# Substitutions in a minibinder against SlyX

The binder covered a helical stretch of the SlyX protein from Alphaproteobacteria, where leucine, isoleucine and valine side chains run in a strip among polar and charged residues. All structures were predicted, and each binding outcome reflects a score computed from the modelled interface, with nothing measured.

Target sequence: MTEIEEKLAHLIRTVDDLSDVIARQDRELDRLRVRVEMLLAREAARQGESDGGVILGDERPPHY

Starting binder, 85 residues: SDEEVERISRRILSLLERISRSRGDERQRLIEELPDALREFVSSDPSPGQARELADAIRRMASEEPNGEIKALFEAAAEIPKRAA

Modelled complex:
Amino acid sequence: MTEIEEKLAHLIRTVDDLSDVIARQDRELDRLRVRVEMLLAREAARQGESDGGVILGDERPPHY
Amino acid sequence: SDEEVERISRRILSLLERISRSRGDERQRLIEELPDALREFVSSDPSPGQARELADAIRRMASEEPNGEIKALFEAAAEIPKRAA
């Protein structure tokens, strides 16, 4: 009984300490992923313009 | 009753699976449910065998968890049924 209560208190403290950390990690990873995707798309567009910029057929690249 | 204990055990394991697969605010809300779910398990008067079975299942999930913070959370959760065993 006392040992179970101690473990529950520890779990509650762990939840309090970790829930914010985990949520912050999730949000930061999402932000970084979006920024990396944006930078890669910008670099791909820049490379396409340097390589002559020819647009073939009906498949047009997104504009800048 | 045994059925009530097993129902609560399944709910706890489902909660842990959802914590592992979710992100953001949903994950945070699920994590905050965990202490009450384990308190409910203890209050359901599980047999030592039932308690050991739940503790082992939680530890197995912890061993498979790649996020170290969630792994530590699962290990802390497993201690409760372990002590009820």

Each variant was made from, and compared with, the baseline, meaning the best design up to that point. All substitutions were in the binder.

## 1. L34E/V42P/A76G

Predicted binding was weaker with L34E/V42P/A76G. Binder Leu34 and Val42 had rested on target Leu11 and Ile4, respectively, but the variant could not be placed reliably. A charge beside a leucine may have been costly, and both proline and glycine tend to destabilize helices.

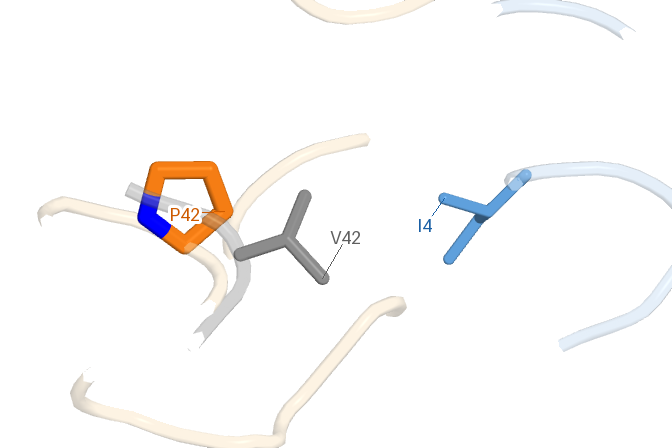
V42P is overlaid on the baseline pose near target Ile4, with the old side chain gray, the new one orange and target residues blue. In every panel, a dashed line is a polar contact in that particular model; only those that persist from model to model count as bonds in the text.

## 2. R27Y/A77N/I80M

R27Y/A77N/I80M was inferior by the score. Binder Arg27 had formed a salt bridge with target Asp26, while binder Ile80 lay against target Lys7, Leu8 and Leu11. Tyrosine cannot supply that charge pair, although without a dependable model the loss could not be traced to one substitution.

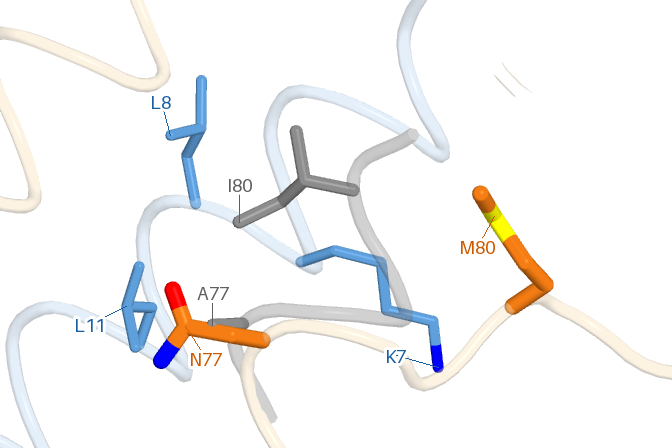
I80M and A77N are superimposed on the baseline pose beside target Lys7, Leu8 and Leu11.

## 3. Q28N/E79S/I80E

Predicted affinity fell with Q28N/E79S/I80E. Binder Glu79 and Ile80 had both touched target Lys7, and the variant's position was uncertain. Glutamate at 80 would bring a charge to where isoleucine had met target Leu8 and Leu11, a plausible penalty.

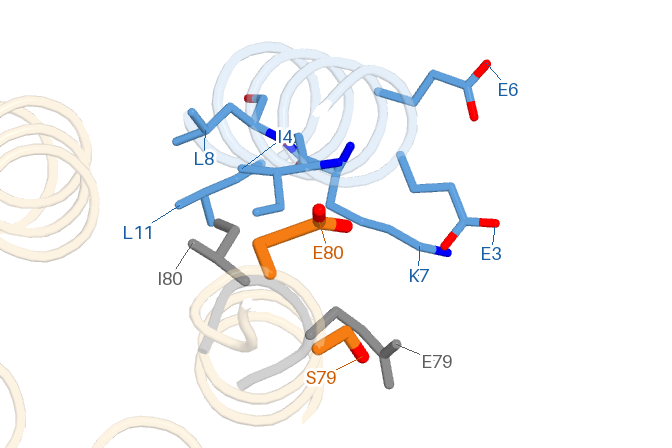
I80E and E79S are laid onto the baseline pose with target Glu3, Ile4, Glu6, Lys7, Leu8 and Leu11.

## 4. I31R/E69H/E79R

The I31R/E69H/E79R variant was computed to be unfavorable. In the baseline, binder Ile31 met target Val15, and binder Glu79 met target Lys7. No trustworthy arrangement emerged, but the arginines may have been poorly matched to these neighbors, one nonpolar and the other positive.

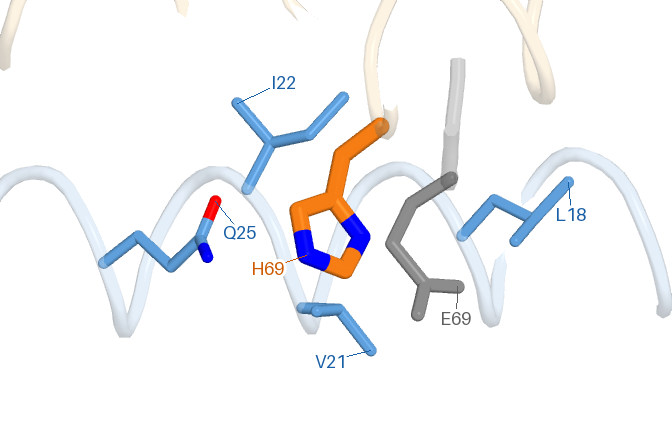
E69H is shown with target Leu18, Val21, Ile22 and Gln25.

## 5. L73Y/A84E

L73Y/A84E weakened predicted binding. Binder Leu73 had only grazed target Leu11, Thr14, Val15 and Leu18, and binder Ala84 had grazed target Ile4. Both replacements added polarity near mostly nonpolar surface, a possible cause that the uncertain model could not confirm.

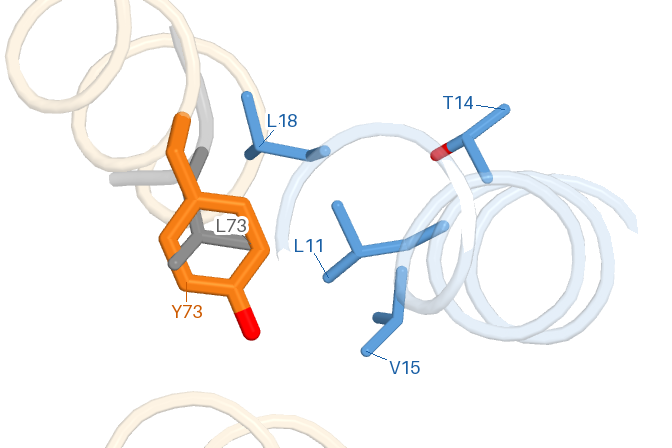
L73Y appears beside target Leu11, Thr14, Val15 and Leu18.

## 6. G24K/L38Q/A76N

By the score, G24K/L38Q/A76N was inferior. The backbone of binder Gly24 had hydrogen-bonded to target Asp26, and binder Leu38 and Ala76 had sat just within reach of target Leu11. The new complex was poorly defined; two polar amides may have been ill suited to the nonpolar strip.

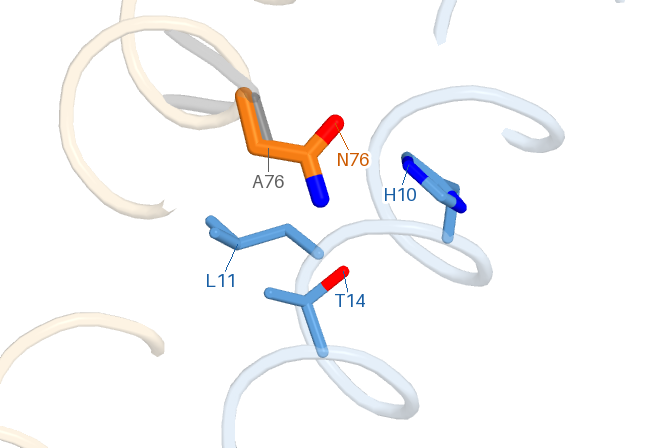
A76N is overlaid on the baseline pose near target His10, Leu11 and Thr14.

## 7. R39K/L73F

Predicted affinity was essentially unchanged by R39K/L73F, and the baseline was kept. Marginal contacts became closer ones, with binder Lys39 against target Leu8 and binder Phe73 against target Leu11, Val15 and Leu18. However, binder Leu34 lost target Leu11 and binder Glu69 lost target Leu18, which may have cancelled the gains.

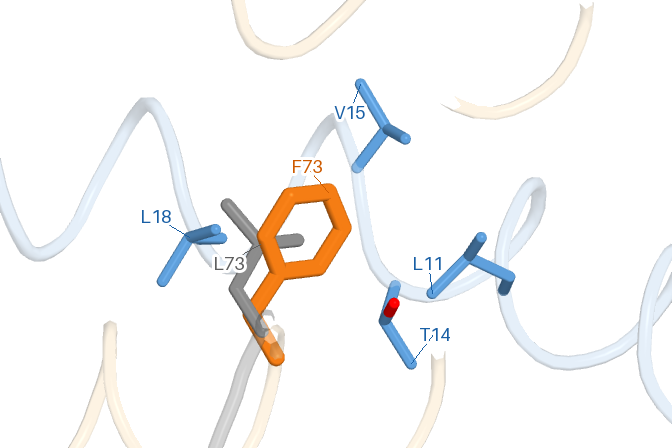
L73F is drawn with target Leu11, Thr14, Val15 and Leu18.

## 8. P35V/V42W/A76H

P35V/V42W/A76H gave weaker predicted binding. Binder Pro35 had covered target Leu11, Ile12 and Val15, and no reliable placement was found for the variant. The larger side chains at 42 and 76 may have crowded the interface.

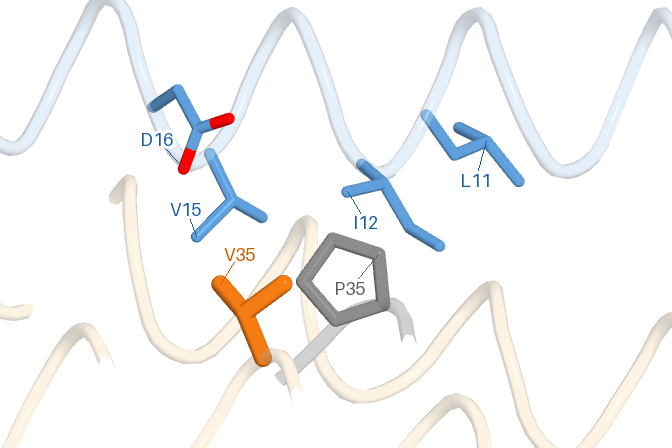
P35V is shown beside target Leu11, Ile12, Val15 and Asp16.

## 9. R23K/I70P/L73I

R23K/I70P/L73I was computed to be unfavorable. Binder Arg23 had paired with target Asp26, whereas binder Ile70 and Leu73 made only glancing contacts. The variant's contacts could not be established. Two substitutions were conservative, so distortion of the binder's fourth helix by proline was a reasonable suspect.

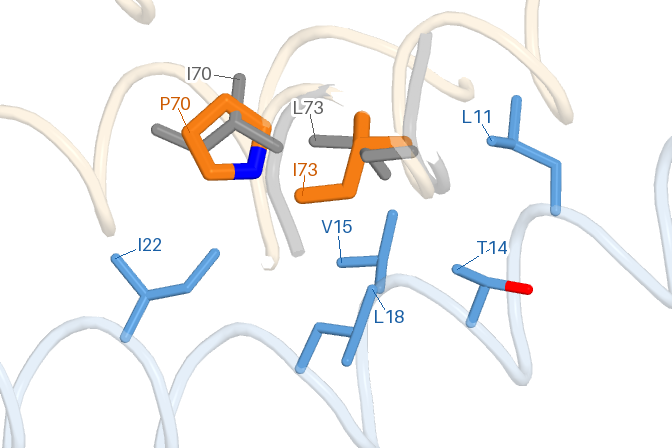
L73I and I70P are laid onto the baseline pose with target Leu11, Thr14, Val15, Leu18 and Ile22.

## 10. E69P/R83L

Predicted affinity rose with E69P/R83L, which became the baseline. Binder Arg83 had formed a salt bridge with target Glu3 but also sat near the like charge of target Lys7. Leucine there lay against target Lys7, Leu8 and Leu11. At binder position 69, proline exchanged glutamate's contacts with target Leu18 and Ile22 for Val21 and Gln25.

Removing charges from both ends of the nonpolar strip probably helped, though neither substitution was tested alone. Other contacts also moved: binder Ile31 left target Val15 and gained Ile22, and binder Leu34 left target Leu11.

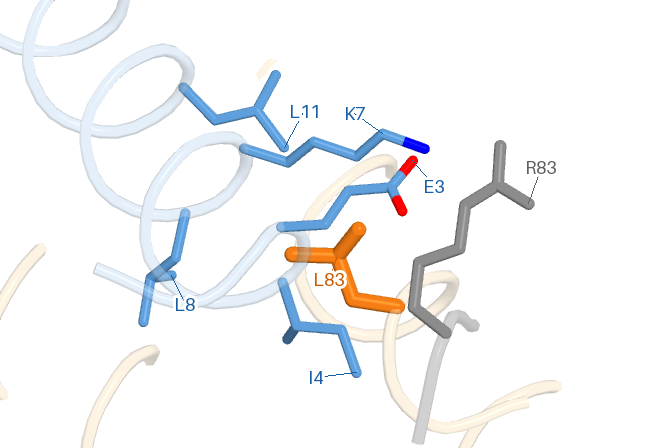
R83L appears with target Glu3, Ile4, Lys7, Leu8 and Leu11.

## 11. Q28K/I31A

Q28K/I31A was inferior to the new baseline by the score. Binder Gln28 had hydrogen-bonded to target Ser19, which lysine merely touched. Binder Ile31 had rested on target Ser19 and Ile22, whereas alanine only brushed Val15 and Leu18. These losses apparently outweighed contacts gained elsewhere, such as binder Arg27 with target Ile22.

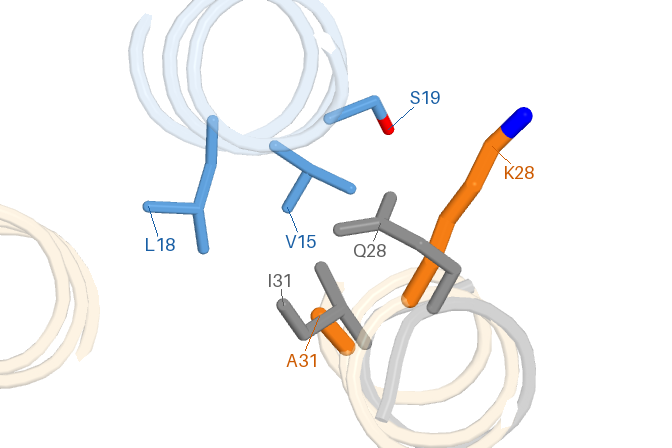
Q28K and I31A are shown near target Val15, Leu18 and Ser19, with the old binder laid onto the new pose.

## 12. R23Y/R39W/A76W

Predicted binding was far weaker with R23Y/R39W/A76W. The variant removed a like-charge pairing between binder Arg23 and target Arg33, yet yielded no credible complex. Binder Arg39 and Ala76 had only skimmed the target, but the available space may have been too small for tryptophan.

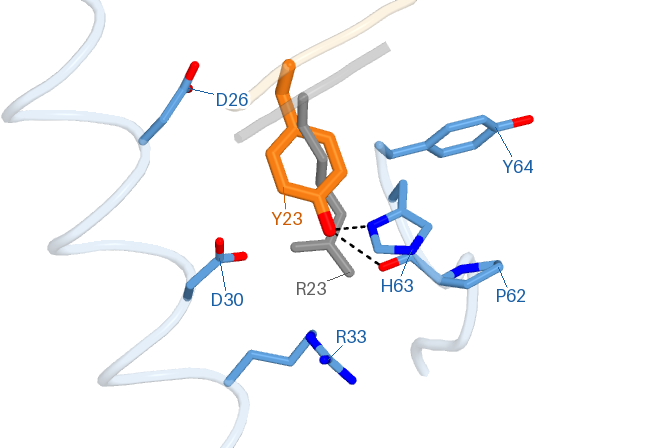
R23Y is drawn with target Asp26, Asp30, Arg33, Pro62, His63 and Tyr64.

## 13. G24Y/P35K

G24Y/P35K was computed to be favorable and was carried forward. Binder Pro35 had by now contacted only target Ile12; lysine kept that contact, reached target Val15 and formed a salt bridge with Asp16. Its hydrocarbon stem and charged tip seemed well suited to this edge of the strip, even though binder Glu32 now also lay near the aspartate. Binder Tyr24 leaned on target Asp26 in place of glycine's backbone hydrogen bond, and the two contributions were not separated.

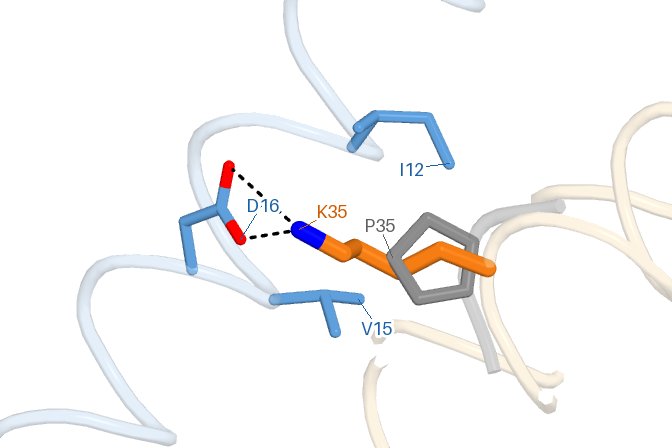
P35K is shown with target Ile12, Val15 and Asp16.

## 14. I31H/P69I/L73I

Predicted affinity fell sharply with I31H/P69I/L73I. Binder Leu73 had spanned target Val15, Leu18 and Ile22, but isoleucine reached only Leu18. Binder Ile69 gained target Leu18 and Ile22 while giving up Gln25. Binder His31 stayed on target Ser19, which lost its hydrogen bond to binder Gln28. That loss and the reduced coverage at 73 may both have contributed.

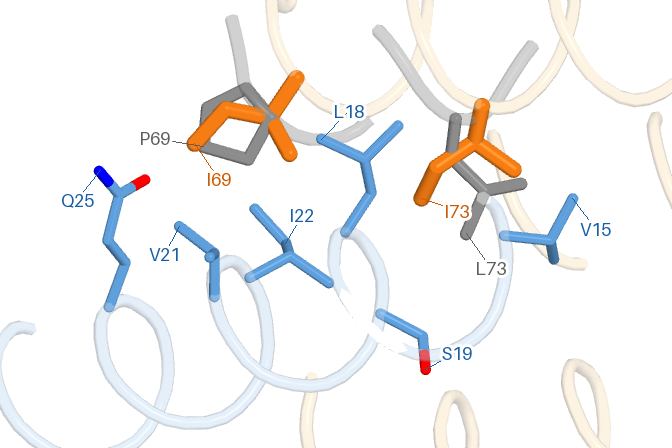
P69I and L73I appear beside target Val15, Leu18, Ser19, Val21, Ile22 and Gln25.

## 15. P69L/A72E/L73D

P69L/A72E/L73D was markedly inferior by the score. Binder Glu72 still met target Leu18, and binder Asp73 still met target Val15, Leu18 and Ile22. The partners were the same, but burying carboxylates against them probably carried a large desolvation cost. Binder Leu69 also traded target Gln25 for Ile22.

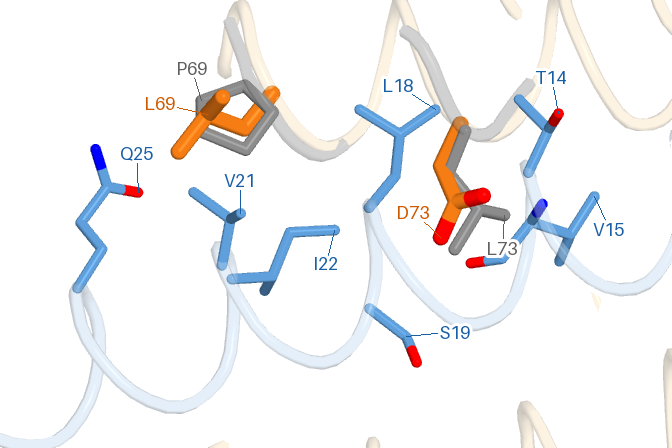
L73D and P69L are drawn with target Thr14, Val15, Leu18, Ser19, Val21, Ile22 and Gln25.

## 16. N67Y/A72I/L73H

N67Y/A72I/L73H was computed to be strongly unfavorable. Binder His73 kept leucine's partners and added a hydrogen bond to target Ser19, but binder Gln28 lost its own bond to that serine. Binder Tyr67 touched target Leu29 instead of hydrogen-bonding to Gln25. The new bond apparently could not offset these losses and a polar ring on the strip.

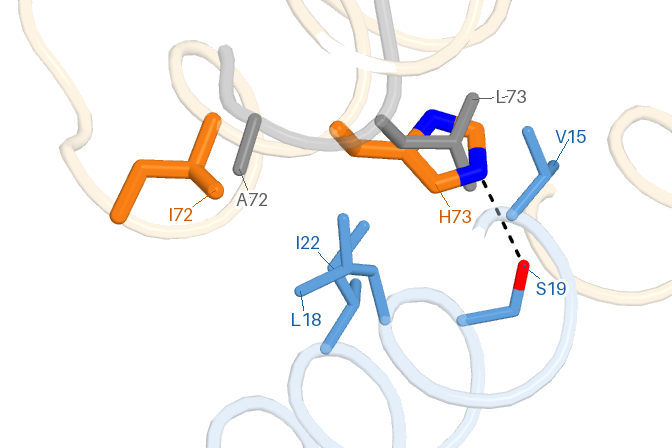
L73H and A72I are shown near target Val15, Leu18, Ser19 and Ile22.

## 17. Y24G/A76V/E79A

Predicted binding was stronger with Y24G/A76V/E79A, making it the baseline. Binder Val76 settled against target Leu11, Thr14, Val15 and Leu18, which alanine had scarcely reached. Binder Ala79 kept its contact with target Leu11 without a charge, and binder Gly24 regained its backbone hydrogen bond to target Asp26. Better filling at 76 was a likely contributor, although all three changed together.

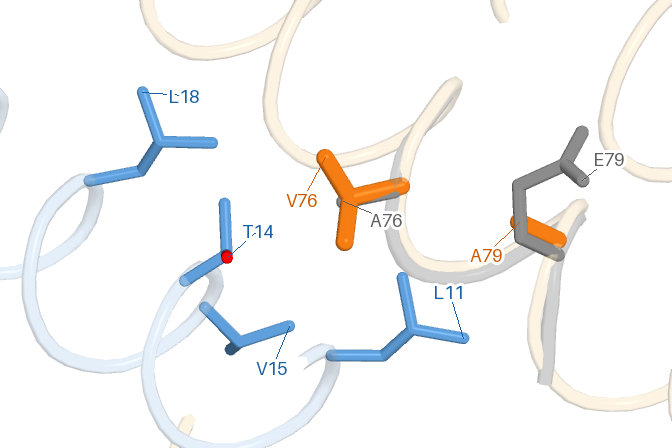
A76V and E79A appear with target Leu11, Thr14, Val15 and Leu18.

## 18. I31M/L73F/I80E

With I31M/L73F/I80E, predicted affinity fell steeply. Binder Ile80 had lain against target Leu8 and Leu11, and the variant could not be positioned with confidence. Charge at 80 was again a suspect, as in variant 3. Phenylalanine at 73 had been tolerated in variant 7, but might have fitted this baseline less well.

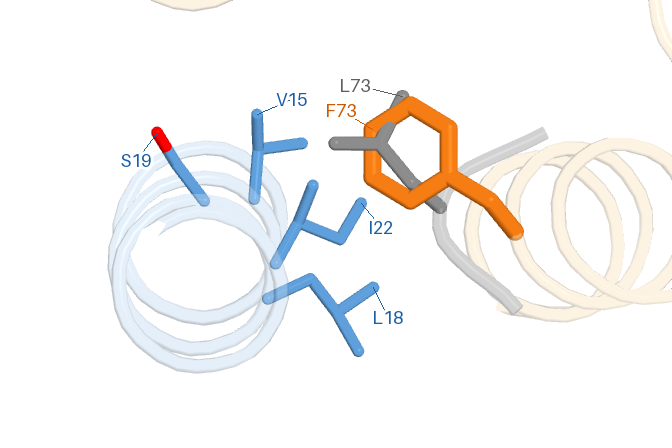
L73F is shown beside target Val15, Leu18, Ser19 and Ile22.

## 19. G24W/Q28M/I31T

G24W/Q28M/I31T led to weaker predicted binding. Binder Trp24 spread over target Ala23, Asp26 and Arg27 but lacked glycine's backbone hydrogen bond. Binder Gln28 had bonded to the backbone of target Ser19, whereas methionine found no stable partner; binder Thr31 remained on that serine. The lost hydrogen bonds may have outweighed the added surface.

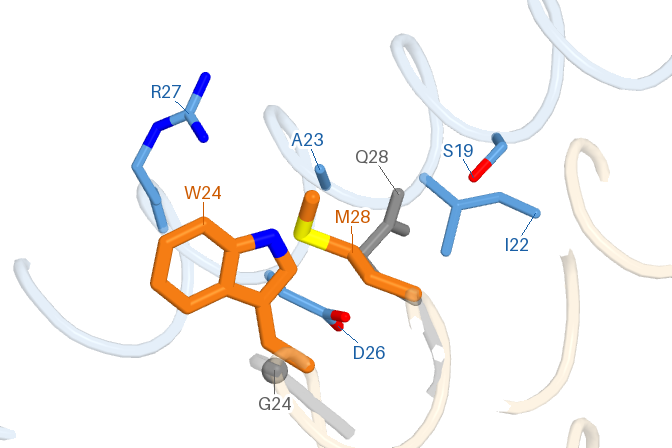
G24W and Q28M are drawn with target Ser19, Ile22, Ala23, Asp26 and Arg27.

## Final design and target preferences

Variant 17 was the best overall and was far superior to the start by the score. It carried P35K/E69P/A76V/E79A/R83L, and its interface was predicted with confidence.

Final sequence: SDEEVERISRRILSLLERISRSRGDERQRLIEELKDALREFVSSDPSPGQARELADAIRRMASEEPNGPIKALFEVAAAIPKLAA

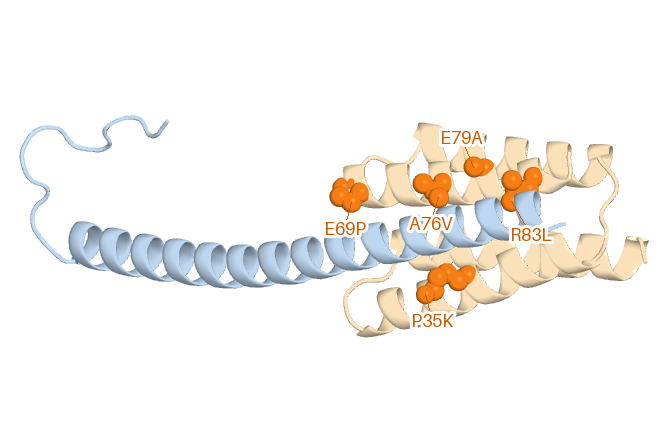
The whole final complex is shown with the target pale blue, the binder pale orange and side chains that differ from the start as orange spheres.

The predictions favored continuous nonpolar coverage of target Leu8, Leu11, Val15, Leu18 and Ile22. The binder's fourth helix supplied it through medium-sized aliphatic residues, Leu73, Val76, Ile80 and Leu83, supported by small Ala72 and Ala79, with Pro69 against target Val21 and Gln25.

Along the edges, the preferred design matched the target's polar groups. Binder Lys35 and Arg27 paired with target Asp16 and Asp26, respectively, while binder Gly24, Gln28 and Asn67 hydrogen-bonded to target Asp26, Ser19 and Gln25. Binder Ile31 also rested on that serine, and every variant replacing it was inferior by the score.

Because substitutions came in groups, the preferences at single positions remain inferences. On that basis, the predictions favored avoiding charged or polar side chains at binder positions 73 and 80, bulky rings at 76, proline at 42 or 70, and replacements that give up the hydrogen bonds to target Ser19 and Gln25.